Nanobody design against precorrin-2 dehydrogenase

The starting design is a nanobody (VHH) with this sequence: QVQLQESGGGLVQAGGSLRLSCAASGNTDNIRMMGWYRQAPGKEREFVAGISKSGFINYADSVKGRFTISRDNAKNTVYLQMNSLKPEDTAVYYCAVRLYGSSGSGRRYDYWGQGTQVTVSS

Its target is precorrin-2 dehydrogenase from Armatimonadota: MAPLYPIGLRVRGRRCVVVGGGAVGERRVRALLEAGADVGVVAPRVTDTLSDLIHDGDAAHINAAFRPEHLDGAFLVIAATDRPDVNREVVRSARARGVLASLAARADGEEEEAGDFVTMAAVRRGDLLLALTTGGAGPALSARLKREMEKQFGTEWGSYVALLGEMRELVKQRYAGEPERATALRRLAAADGVRDRIAAGDAEGARAEALSCLS

Here is the predicted structure of the unmutated complex.
């Protein structure tokens, strides 16, 4: 399989289609909704969780088997059915329309024709996003590595990244030139004590230490 | 802040039609979903129809085939065309919007209109 180019894709407000209403489809829908996409699910049946999302108005449901016109106006599509023939038709139809396509891999290591992109295992801590793929080594390795990243990057990272973002705005106001801003930002990013204080529940001390890095 | 103003309610005979409108004002750049709910006397508020910015549409089963939702993104206005009205459609109809970033955070809709009465007589 050709190498992947890693990107963060902005899907907010974009029309995204998930074909398949099972567990794989559900996970893809939830991830797209978390990223702010306008999501439609194409499936004759959906999980209970998807049904709740649809009735709550979070996602739309096209209660039908896949047809190529379901991709009209779509930015991307994820083929997430348990039928390889349907998934191939989704990818082919997307290519014909210039719609970005991903083929969700089956958990049992089934190899499938690549679309334009893959979905990755991800760890979120506020604005911090860590994403990984193992290039077909299997979901067990991806799940293990995700767990290791979750342990290394604890929940304090969300507040830490947010605080550093706030301090970056102060650096822009405080320092006129790019070399001075770069120096202050490197010092701030190297100050492990800020994150340690957040982890200890000392938000005020963390802020004070971050501010001292700007002097 | 988003403000919502419904209009178009009224009294109509069974089998008749009404068209509801809801205009959004204020910070409208963040609106993802626009929709309609209704509440009959003594009943809980229920979903009627919703439409996303990109045009995905959901309907409650009780109104499919009779009601049509549409949206004008340039005017930040959502419409509900109600045909073949029945006495059981009698309710206060509320416009609602959901902003980006609220999905999965525990709220279904972020802002609500004051409601417009629809009465369908036998």

All structures and changes in binding described here are computed, not measured. Residues are numbered sequentially along each chain, without an antibody scheme.

CDR2 sits against the target's strands, its Ser54 hydrogen bonding to target Arg15 and Asp38 and its Phe56 lying across the adjoining surface. Binder Arg32 in CDR1 and Arg98 and Arg108 in CDR3 pair with an acidic patch, target Asp56 and Asp58. Binder Tyr100 rests on target loops at Arg12, Gly13 and Gly36.

The first mutant is R32F+K53R+R108Y. Binder Arg32 and Arg108 form salt bridges with target Asp58 and Asp56 respectively, and the backbone of binder Lys53 bonds to target Asp38. Predicted affinity falls, and the start remains the running best. The mutant cannot be placed reliably. Removing two positive charges from the acidic patch may contribute, but no change can be singled out.

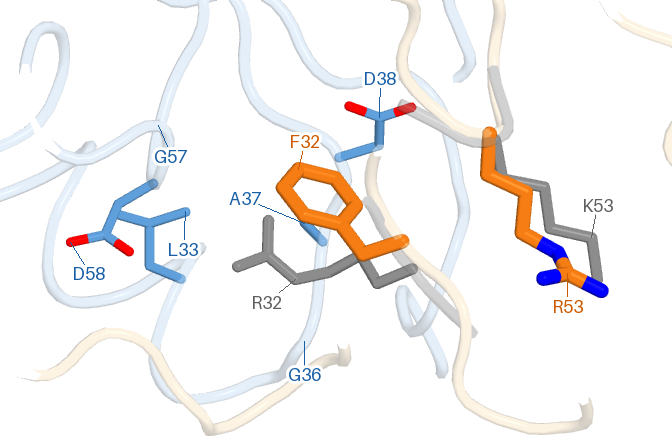
R32F and K53R near target Asp38 and Asp58, with old side chains gray, new ones orange and target residues blue. Throughout, dashed lines are the polar contacts of just the one model drawn; only those that persist from model to model count as bonds in the text.

F56K+N58Y+S103W replaces binder Phe56, which covers target Arg15, Asp38, Val39, Gly40 and Ala60, and binder Asn58, which bonds to the target backbone at Ile54, Ala59 and His61. Binder Ser103 only grazes target Leu33 and Glu34. Predicted affinity falls sharply, and no dependable pose emerges. Lysine is probably a poor substitute for a flat ring beside an arginine, and tyrosine is unlikely to reproduce the amide's bonds.

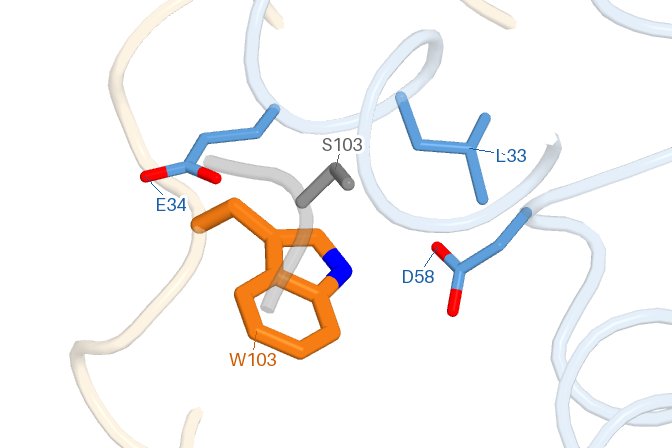
S103W near target Leu33, Glu34 and Asp58, with the mutant laid onto the earlier pose.

In R98K+Y109L, the outgoing Arg98 pairs with target Asp58, while binder Tyr109 brushes target Asp56 and Gly57. Predicted affinity rises, making this the running best. Binder Lys98 keeps the salt bridge, Leu109 makes no lasting contact, and framework Phe47 now meets target His55 and Gly57. The smaller side chains may let the binder settle closer without giving up charge.

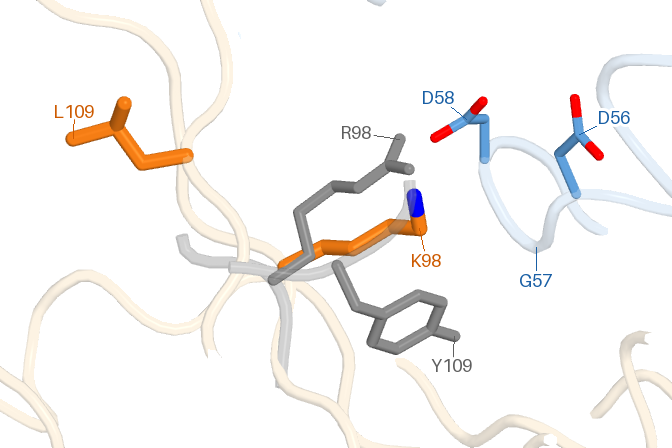
R98K and Y109L beside target Asp56, Gly57 and Asp58.

R32V+S52R+S54G alters binder Arg32, paired with target Asp58, and two serines whose hydroxyls bond to target Asp38. The result is a fall in predicted affinity. Binder Val32 hardly reaches the target, Arg52 bonds to the backbone of target Gly57 and Asp58, and Gly54 keeps only its backbone bonds. New hydrogen bonds from CDR3 apparently do not make up for the lost hydroxyls and salt bridge.

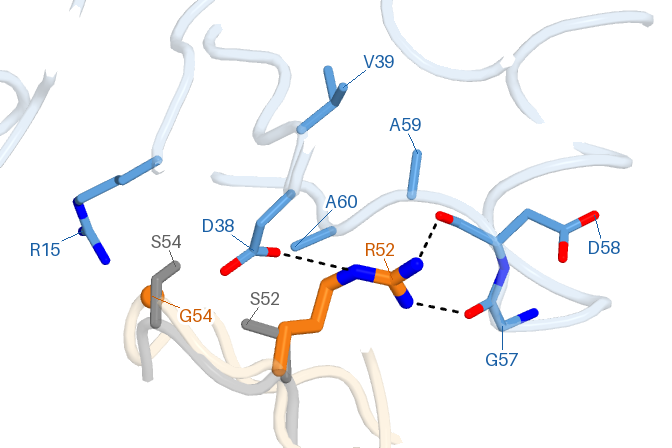
S54G and S52R among target Arg15, Asp38, Gly57 and Asp58.

N30Y+R32N+S54T changes binder Asn30, hydrogen bonded to target Arg12, along with Arg32 at the acidic patch and Ser54 on the strands. Predicted affinity rises, and all three changes are carried forward. Binder Tyr30 leans on target Arg12, and binder Asn32 on target Asp38. The new Thr54 keeps serine's contacts and adds a side-chain bond to target Arg15. Binder Phe56 extends to target Val17 and Ile62, while framework Tyr37 and Phe47 lose their contacts. Threonine favors extended backbones and may steady CDR2 against the strands. The salt bridge from position 32 is evidently dispensable here.

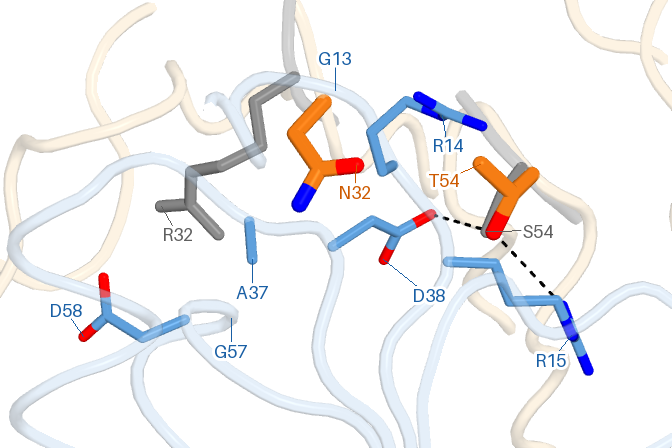
S54T and R32N with target Arg15, Asp38 and Asp58.

Next comes T54V+K98R+R107T. Binder Thr54 bonds to target Arg15 and Asp38, binder Lys98 contacts target Gly57 and Asp58, and binder Arg107 skims target Asp56. Predicted affinity falls far below the running best, with no trustworthy pose. Valine has threonine's shape without its hydroxyl, so lost hydrogen bonds are a plausible cause, though the other changes may share the blame.

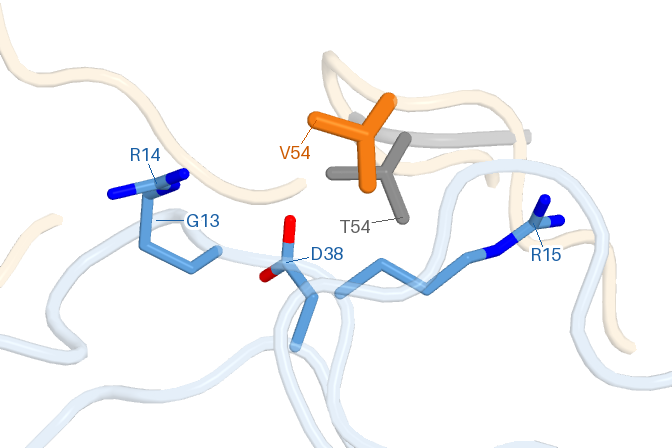
T54V beside target Gly13, Arg14, Arg15 and Asp38.

G106Y+L109I involves binder Gly106, which has no consistent partner, and Leu109, which lightly touches target Asp56. Here predicted affinity falls. Binder Tyr106 lies against target Leu53 and Asp58, while binder Ile109 stays marginal and Phe56 loses target Ile62. The contacts do not clearly explain the result.

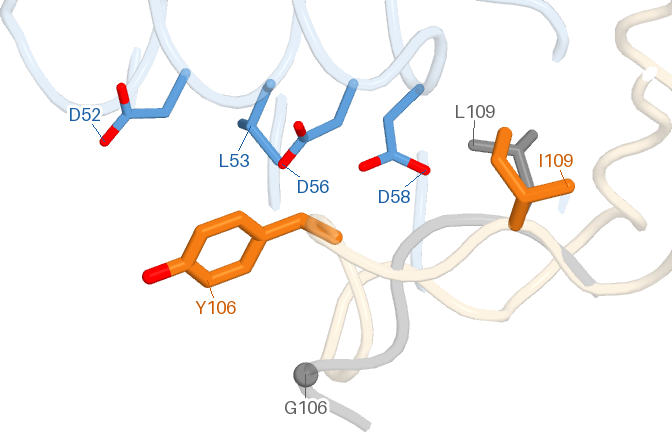
G106Y and L109I near target Leu53, Asp56 and Asp58, with the old binder laid onto the new pose.

In N32S+G55A+R107K, binder Asn32 starts against target Asp38, binder Gly55 at the fringe of target Arg15 and Asp38, and binder Arg107 just within reach of target Asp56. Predicted affinity falls relative to the running best. Neither Ser32 nor Lys107 holds a contact, and binder Ser103 leaves target Leu33. Shorter side chains may lose their reach, and alanine may strain a turn that suits glycine.

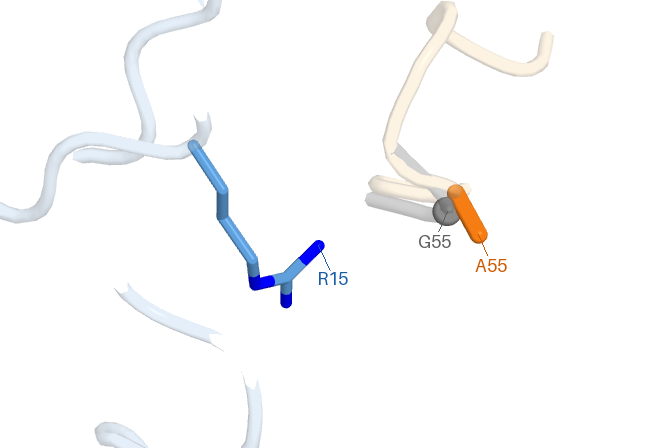
G55A next to target Arg15.

N32H+T54H+L109W puts rings in place of binder Asn32 and Thr54, both against target Asp38, and binder Leu109, close to target Asp56. There is a large fall in predicted affinity, and the binder's placement becomes uncertain. Crowding around target Arg15 and Asp38 is a reasonable guess, since CDR2 must approach closely to make its backbone bonds.

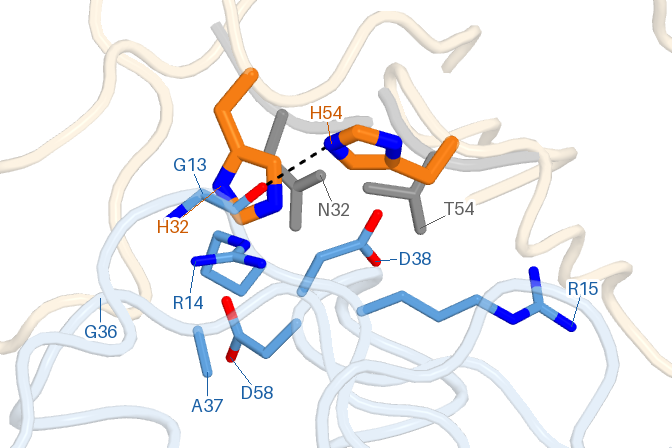
T54H and N32H near target Arg15, Gly36 and Asp38.

T54Y+F56Y+S102Y replaces binder Thr54 and Phe56, both seated on the target's strands, and binder Ser102, which grazes target Asp58. Predicted affinity falls steeply. Without a reliable pose the cause is open, but tyrosine may be too bulky at 54, and a hydroxyl at 56 could be buried without a partner.

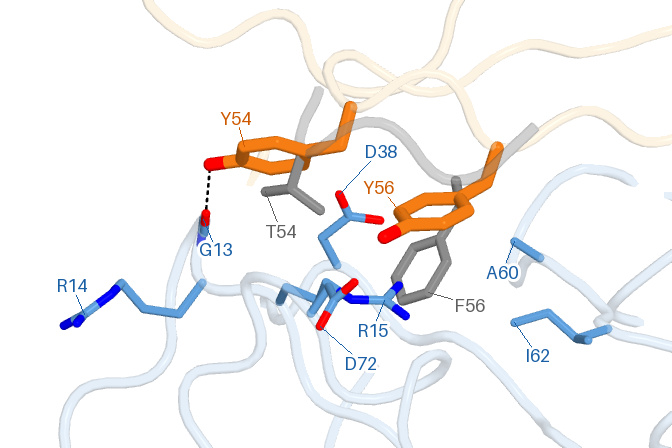
F56Y and T54Y with target Arg15, Asp38, Ala60 and Ile62.

G106Y+R108Y+D110T changes binder Gly106 and Asp110, neither in regular contact, and Arg108, by now only brushing target Asp56. Predicted affinity rises, and this becomes the running best. Binder Tyr106 lies on target Arg30, Leu33 and Leu53. Binder Tyr108 also covers target Leu33, bonds to the backbone of target Ala37, and uses its own backbone to bond to target Asp58. Binder Thr110 stays clear, while Arg107 now forms salt bridges with target Asp56 and Asp58, and binder Tyr37 and Lys98 bond to the target backbone at Asp56. The rings probably reseat CDR3 over the helical leucines. G106Y also appeared in a losing mutant, so its value seems to depend on its neighbors.

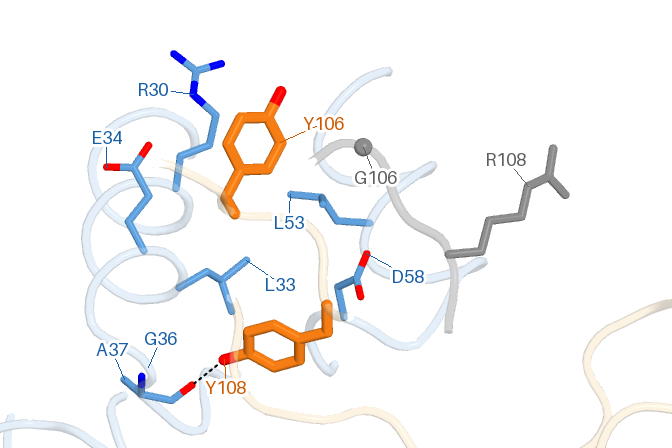
G106Y and R108Y near target Arg30, Leu33, Ala37 and Leu53, with the old binder laid onto the new pose.

G55S+K98E+R107L alters binder Gly55, at the edge of the strand contact, and Lys98 and Arg107, both salt bridged to the acidic patch. Predicted affinity falls a long way, leaving no credible pose. The likely reason is electrostatic: two positive partners disappear, and glutamate would face the target's aspartates.

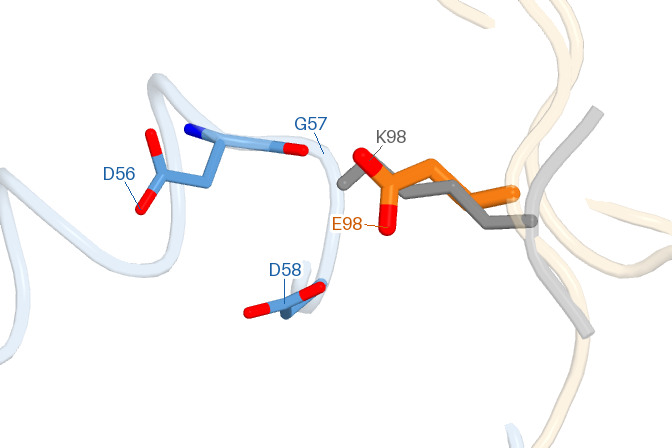
K98E beside target Asp56, Gly57 and Asp58.

N32R+T54S+K98R restores starting residues in place of binder Asn32 and Thr54, at target Asp38, and binder Lys98, at target Asp56, Gly57 and Asp58. The fall in predicted affinity is large. Binder Ser54 matches threonine's contacts, and both new arginines pair with target Asp58, but binder Arg107 loses its salt bridges and its contact with target Leu53. The arginines may compete for one small patch and displace a better-placed partner.

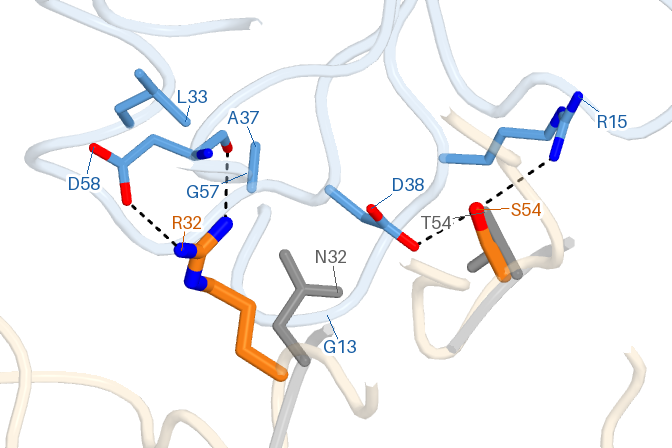
T54S and N32R with target Arg15, Asp38 and Asp58.

T54V+Y106F+Y108A changes binder Thr54, bonded to target Arg15 and Asp38, and the two tyrosines over target Leu33. Predicted affinity falls markedly. Binder Val54 keeps its backbone bonds but loses those of the hydroxyl, Phe106 retains tyrosine's contacts, and Ala108 is left with only a faint touch on target Asp58. The contacts point to positions 54 and 108, without separating them.

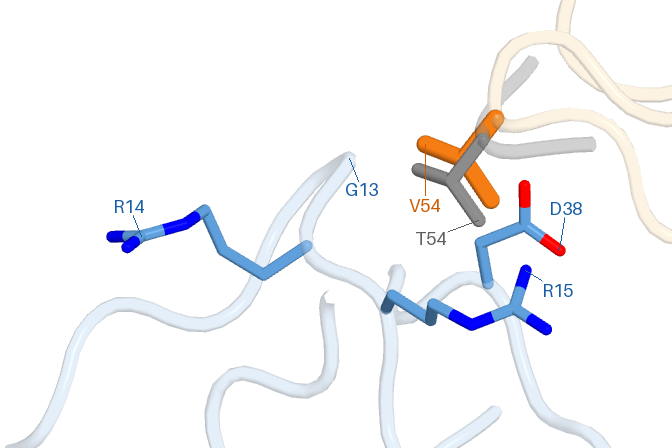
T54V against target Arg15 and Asp38.

Y30N+K98R+Y106S replaces binder Tyr30, on target Arg12, along with binder Lys98 at the acidic patch and Tyr106 on the helices. Predicted affinity falls, so the running best stands. Binder Asn30 hydrogen bonds to target Arg12, binder Arg98 lacks the salt bridge to target Asp58, and binder Ser106 touches only target Arg30. Reduced cover of the leucines and the lost charge pair probably both contribute.

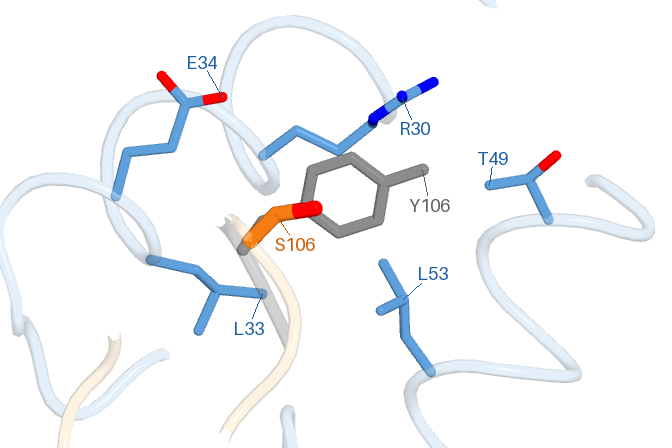
Y106S near target Arg30, Leu33 and Leu53.

The best design overall carries N30Y+R32N+S54T+R98K+G106Y+R108Y+Y109L+D110T, with a confidently modelled interface and predicted affinity far above the start. Its sequence is: QVQLQESGGGLVQAGGSLRLSCAASGNTDYINMMGWYRQAPGKEREFVAGISKTGFINYADSVKGRFTISRDNAKNTVYLQMNSLKPEDTAVYYCAVKLYGSSGSYRYLTYWGQGTQVTVSS

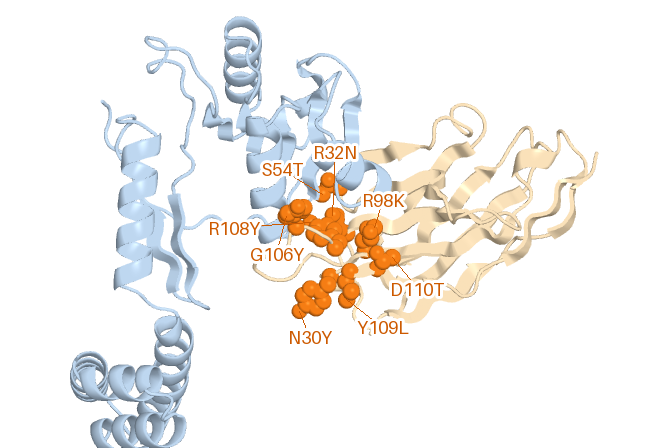
The whole final complex, target pale blue and binder pale orange, with side chains that differ from the start as orange spheres.

Because changes always came in groups, preferences at single positions are inferences. On the strands around target Arg15 and Asp38, the predictions favor small hydroxyl residues at binder 52 and 54, preferably threonine at 54, alongside binder Gly55, the flat ring of Phe56 and the backbone-binding amide of Asn58. At target Asp56 and Asp58, they favor binder Lys98 and Arg107, with neutral Asn32 nearby. They also favor aromatic cover, from binder Tyr106 and Tyr108 together over the helical face at target Leu33 and Leu53, and from binder Tyr30 and Tyr100 at target Arg12. They disfavor bulk or a missing hydroxyl at binder 54, more polar residues at 56, glutamate at 98, small side chains in place of the rings at 106 and 108, and extra arginines crowding the acidic patch.